Side-chain substitutions in a nanobody against a Sphingobium response regulator

The site on this Sphingobium response regulator posed a mixed chemical problem. Alanines and aliphatic residues offered nonpolar surface, while the neighbouring backbone and an acidic C-terminal tail called for polar partners. All structures and outcomes here reflect a structure prediction model's reading of the interface, and none was measured in a laboratory.

Target sequence: MFLGLRRQEDGRPPRPNILTVLVVEDEPLVAFENEHALEQAGYRIAATVNDYDHAVRVIDEGGVDLVIADIGLHGDRSGLDVARHAAAQALPVLFVTGRRPIDAQSIAVGCLAKPYASRDLVAAIRVIDAVLRGGRRPKLPPGLMLFDAEG

Starting nanobody: QVQLQESGGGLVQAGGSLRLSCAASGQLWRISGIGWFRQAPGKEREFVALIFWRGGSTYYADSVQGRFTISRDNAETTVYLQMNSLKPEDTAVYYCAALKRNGDIDNLEYYYWGQGTQVTVSS

Computed backbone of the complex, before any changes:
Amino acid sequence: MFLGLRRQEDGRPPRPNILTVLVVEDEPLVAFENEHALEQAGYRIAATVNDYDHAVRVIDEGGVDLVIADIGLHGDRSGLDVARHAAAQALPVLFVTGRRPIDAQSIAVGCLAKPYASRDLVAAIRVIDAVLRGGRRPKLPPGLMLFDAEG
Amino acid sequence: QVQLQESGGGLVQAGGSLRLSCAASGQLWRISGIGWFRQAPGKEREFVALIFWRGGSTYYADSVQGRFTISRDNAETTVYLQMNSLKPEDTAVYYCAALKRNGDIDNLEYYYWGQGTQVTVSS
């Protein structure tokens, strides 16, 4: 079954599931609510950050499976810049926004519209996890738009 | 959608070096890595090297181990194949391809193949 590959490490593959997330959010109450809901759903939060340099450092350290980028209202340029950095690293991005960014489909797997319930954020991540695995996608929660169509 | 474009091929004398580039654009979340392959006239396409996008793990075919190095620029979406100590048997069209993100480690699939770049190594 080996297609010409030569293993150089202990056989560690890329992780197939979303386990660890990075949250870009500068509103403390929203950050607290998101952390609670995500942790209750079994996700590890690598960090919740509100600045570009911290976000990039966490991304570059590795181990993040998904970036949840809150942009438009509070993290305008820096949140979008973090999302672009993540995308260049082939790291999936979910935008959380009141208004869709221009060219969002070139950066993100999808967008979740504000306002949203915490349960819908969790459901959105589960949908994205299914998309990343290539399986049949589940029913989308309210406000989720995906950019997963093959053109 | 992901697009890959190879560049850097050419003619080089045996013992020489060449550096190939694979520029990636589009929805990179769809892929888990970039591999290099080559196809000499009359032969099947064969694996050369792979780099995983996250973590940067690298793998090489036995025939190029120690002579070729695959790498990626952290700030850009370009993967490089540095080819040193080239031999006439390295002559081939070189392709880059994206490693499909999937859950089956035993069946690596590649898609979004580039157009290819010719490498010719003269004696």

Residues were numbered sequentially along each chain, not by an antibody scheme. Every substitution was made in the binder and compared with the parent sequence, the best design up to that step.

Step 1. I31L/L50R/R101F altered all three CDRs. I31 had grazed target A90, L50 had rested on target L5, and R101 had hydrogen-bonded to the target's A90 backbone while lying against P92 and L132. Predicted affinity fell sharply as a result. The variant could not be placed reliably on the target. Phenylalanine cannot donate arginine's hydrogen bond, but the loss could not be assigned to any one change.

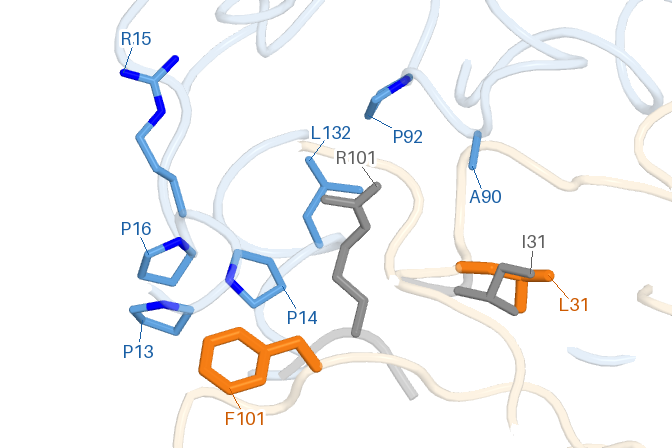
R101F and I31L near target A90, P92 and L132, with the variant laid onto the earlier pose (old side chains gray, new ones orange, target residues blue). Each close-up shows one of several predicted models, with close polar atoms joined by dashes; the text goes by what most predictions agree on, which may be fewer bonds.

Step 2. R30K replaced a CDR1 arginine that had hydrogen-bonded to the backbone of target F147, D148 and A149 and formed a salt bridge with E150. In silico, it looked like a downgrade. K30 only skimmed this tail, although binder I105 gained contact with target L5. Because the charge was conserved, the tail probably needed the reach and multiple donors of the guanidinium group.

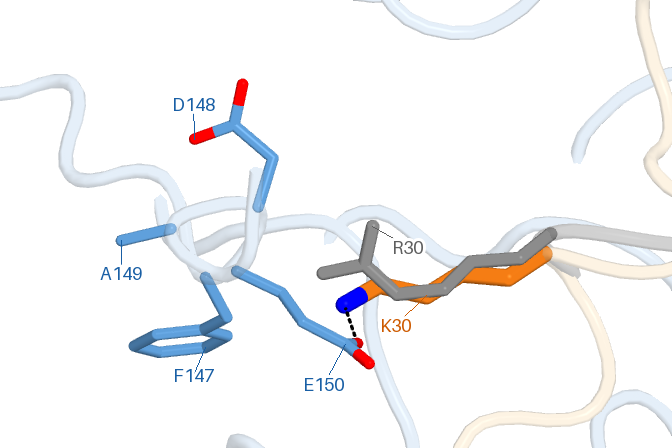
R30K beside target F147, D148, A149 and E150.

Step 3. R30I/S57M/L108V changed the same tail-binding arginine, a CDR2 serine without a steady partner, and a CDR3 leucine that had touched target L5. The variant was expected to fall short of the parent sequence. Its position on the target was uncertain. Isoleucine offers the tail neither charge nor side-chain donors, a likely cost, though the other substitutions may have contributed.

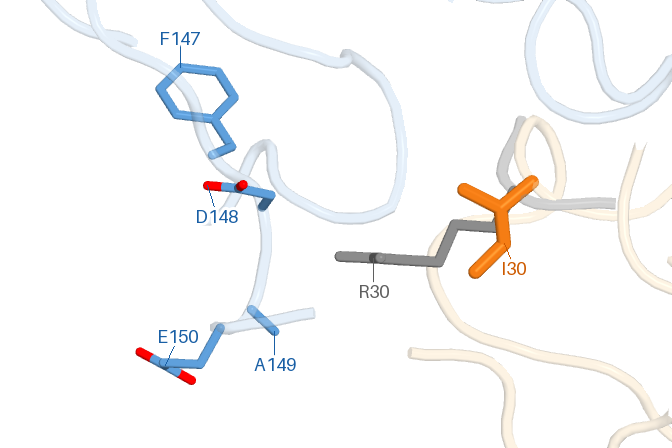
R30I beside target residues F147 to E150.

Step 4. L28F enlarged a CDR1 residue that had lain against target A88 and A90. The predicted effect on binding was negligible, and the substitution was not retained. F28 covered the same alanines, suggesting that this patch accepted either nonpolar side chain.

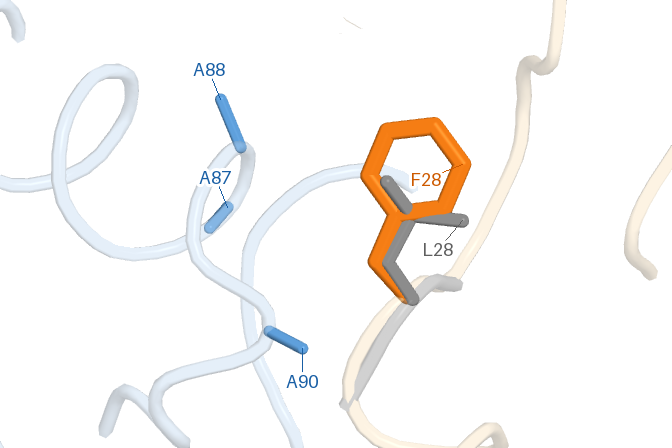
L28F near target A87, A88 and A90.

Step 5. Y110D replaced a CDR3 tyrosine that had no consistent target contact. Once it was introduced, the modelled interaction strengthened, and this variant became the parent sequence. D110 also lacked a steady partner, but the binder's pose shifted. The benefit may have been indirect, since local contacts did not explain it.

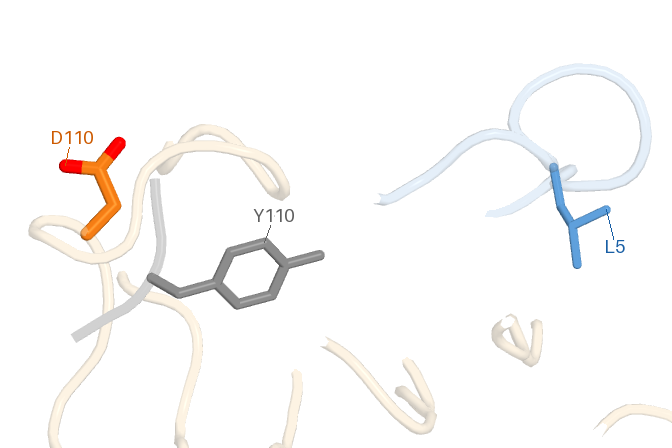
Y110D shown with target L5.

Step 6. W53V/Y59L/R101F changed CDR2 and CDR3. W53 had hydrogen-bonded to the target's A88 backbone and covered Q89 and A90, Y59 had bonded to the backbone of target D10 and G11, and R101 had engaged A90 and L132. Carrying these substitutions, the nanobody was predicted to be a much weaker binder. V53 kept only A90, F101 kept only L132, and L59 lost touch. The combined loss of backbone hydrogen bonds plausibly outweighed gains elsewhere, including a salt bridge from binder D104 to target R6.

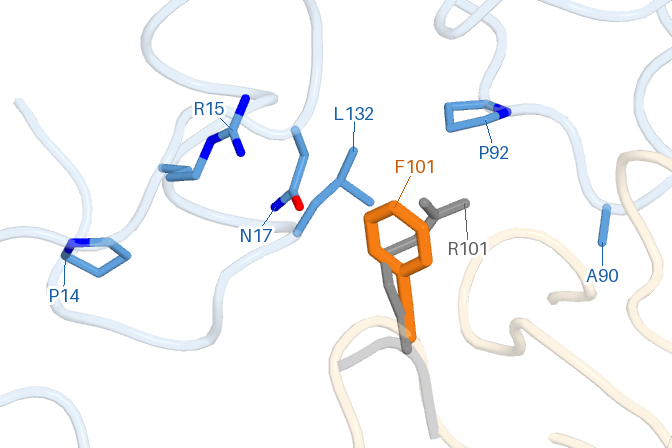
R101F near target R15, A90, P92 and L132.

Step 7. R30K/F52T/N102Q altered the tail-binding arginine, a CDR2 phenylalanine resting on target G11 and R12, and a CDR3 asparagine bonded to the target's L132 backbone. Computed affinity decreased. Q102 preserved its bond and added contact with target L132 and R133, but T52 disengaged and K30 merely brushed the tail. R30K, already unfavorable alone, was a likely contributor.

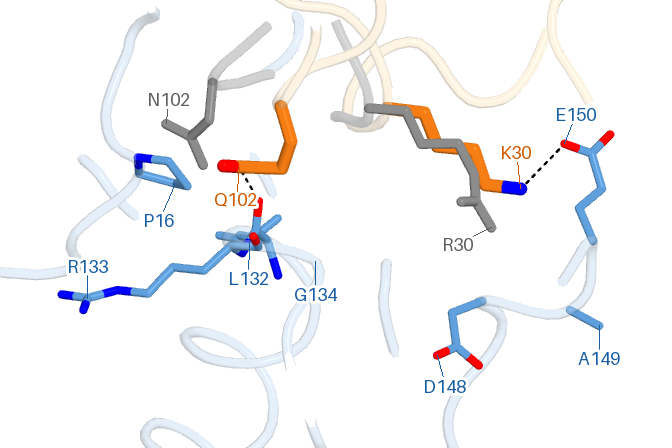
N102Q and R30K with target L132, R133 and D148 to E150.

Step 8. L28V/W29K/Y59R altered the contacts of L28 with target A90 and of Y59 with target D10 and G11. It also removed W29, which had nestled among target P92, V109, V131, L132 and D148 and bonded to the A108 backbone. In silico, this was a large downgrade. No dependable binding geometry emerged. Placing a charged lysine in tryptophan's largely hydrophobic surroundings was a plausible cause, but it was not tested alone.

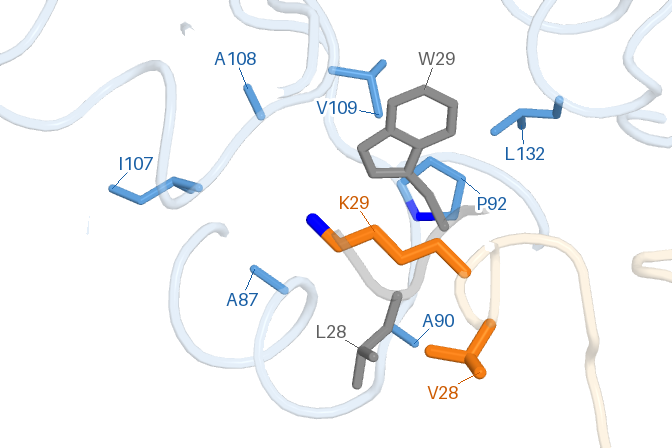
W29K and L28V near target A90, P92, A108, V109 and L132.

Step 9. S32P replaced a CDR1 serine that had touched target P14. The variant was expected to bind less well than the parent sequence. P32 made no lasting contact, the pose moved, and binder W53 and R101 lost their hydrogen bonds to the target backbone, despite new contacts elsewhere. Proline's rigid ring may have distorted the loop.

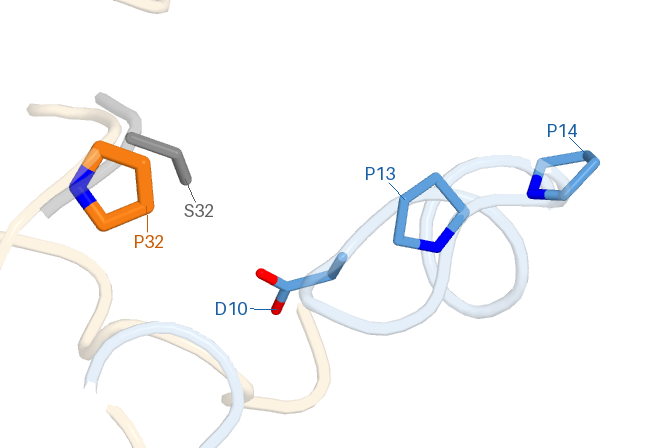
S32P near target D10, P13 and P14.

Step 10. S57H/G103Y/I105Y enlarged three residues. S57 and G103 had made only glancing contact with target D10 and P13, respectively, and I105 had leaned on target L3. The combination was predicted to be unfavorable. Y105 reached both L3 and L5 of the target, Y103 grazed R7, and H57 found no partner. These contacts did not account for the decline.

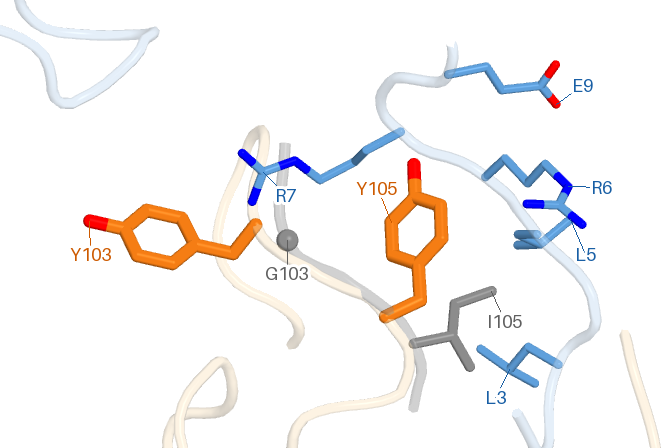
I105Y and G103Y near target L3, L5 and R7.

Step 11. Y59D/R101Y/Y112R replaced residues that had hydrogen-bonded to the target at the D10 and G11 backbone, the A90 backbone and E150, respectively. With these introduced, the modelled interaction weakened greatly. The binding orientation was unresolved. Disturbing several polar attachments together may have been too costly, even though arginine could in principle pair with E150.

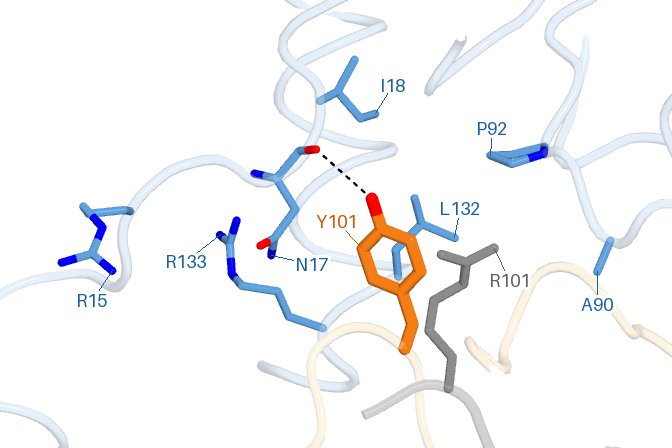
R101Y near target A90, P92 and L132.

Step 12. L28D put a carboxylate where leucine had contacted target A90. Carrying it, the nanobody was predicted to bind far more weakly. No trustworthy complex was obtained. Since phenylalanine had been tolerated here, the likely problem was desolvating a charge against alanines that could not compensate it.

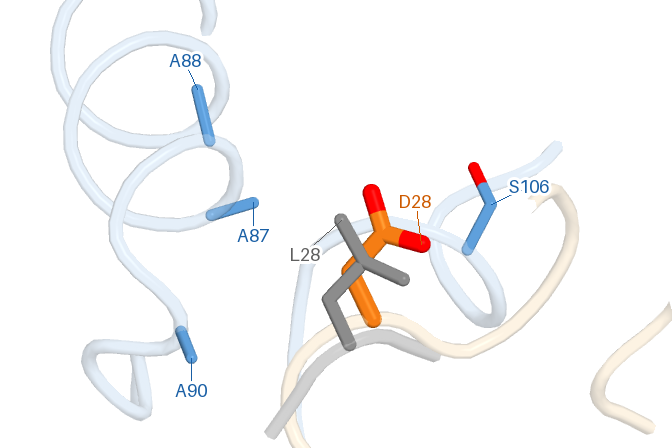
L28D near target A87, A88, A90 and S106.

Step 13. R101D reversed the charge of the CDR3 residue that had engaged target L132 and the A90 backbone. Predicted affinity decreased as a result. D101 formed a salt bridge with target R15, and CDR1 gained hydrogen bonds, but binder L28 left target A90, R54 lost target D65, and N102 lost target L132. The new interactions apparently could not replace arginine's pairing of a long aliphatic stem with a donor tip.

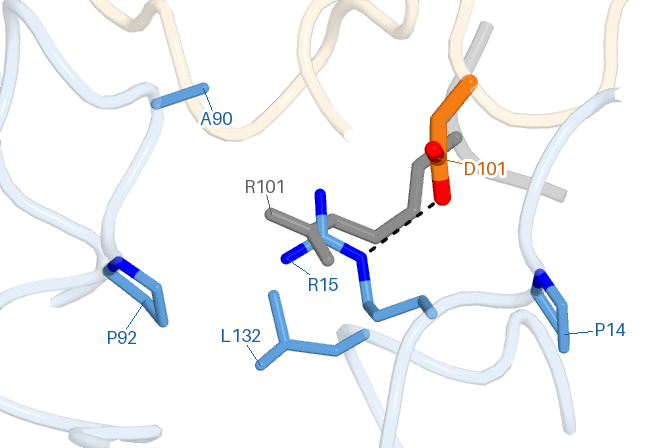
R101D near target R15, A90, P92 and L132.

Step 14. I105V shortened the CDR3 residue that had rested against target L3. In silico, it made little difference, and the parent sequence was kept. V105 touched target L5 instead, and binder D106 bonded to the target's F2 backbone. One leucine contact seemed to serve about as well as the other.

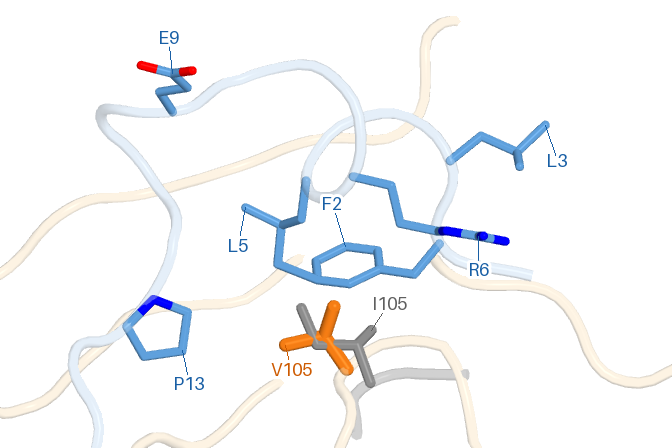
I105V near target F2, L3 and L5.

Step 15. L28F/W53L/D104G changed the leucine on target A90, the tryptophan spanning target A88 to A90, and a CDR3 aspartate with no stable partner. The variant was expected to surpass the parent sequence and replaced it. F28 covered both A88 and A90, L53 retained Q89 and A90 without tryptophan's hydrogen bond, and G104 remained unengaged. In the shifted pose, binder R54 exchanged target D65 for Q89, and framework R72 bonded to the target's A88 backbone, while binder F47 and N74 lost contacts. A better fit around the alanines was plausible, but no single substitution could be credited, and L28F alone had been neutral in an earlier parent sequence.

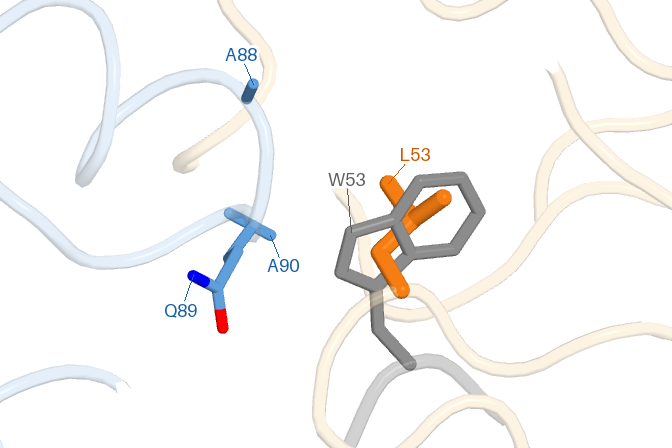
W53L beside target A88, Q89 and A90.

The best design overall carried L28F/W53L/D104G/Y110D. It was predicted to bind far better than the starting nanobody, with a confidently modelled interface.

Final nanobody: QVQLQESGGGLVQAGGSLRLSCAASGQFWRISGIGWFRQAPGKEREFVALIFLRGGSTYYADSVQGRFTISRDNAETTVYLQMNSLKPEDTAVYYCAALKRNGGIDNLEDYYWGQGTQVTVSS

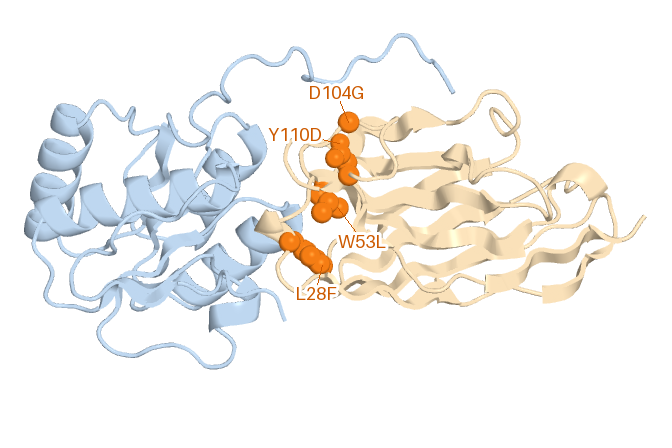
The whole final complex, with the target pale blue, the binder pale orange and side chains that differ from the start as orange spheres.

The predictions favored an interface centred on CDR1: leucine or phenylalanine at binder position 28 over the target's alanines, tryptophan at 29 among target P92, V109, V131 and L132, and arginine at 30 on the acidic tail. The case for W29 rested mainly on its persistent contacts. In CDR3, they favored arginine at 101, bridging the target's A90 backbone and its P92/L132 surface, and aspartate over tyrosine at 110, for reasons that remained unclear. In the final model, binder L53, R54 and R72 held target A88 to A90, Q1 and Q27 supplied further backbone hydrogen bonds, and D106 paired with target R7. The single substitutions argued against aspartate at 28 or 101, lysine at 30 and proline at 32, and every combination that placed an aromatic residue at 101 was also predicted to bind much more weakly.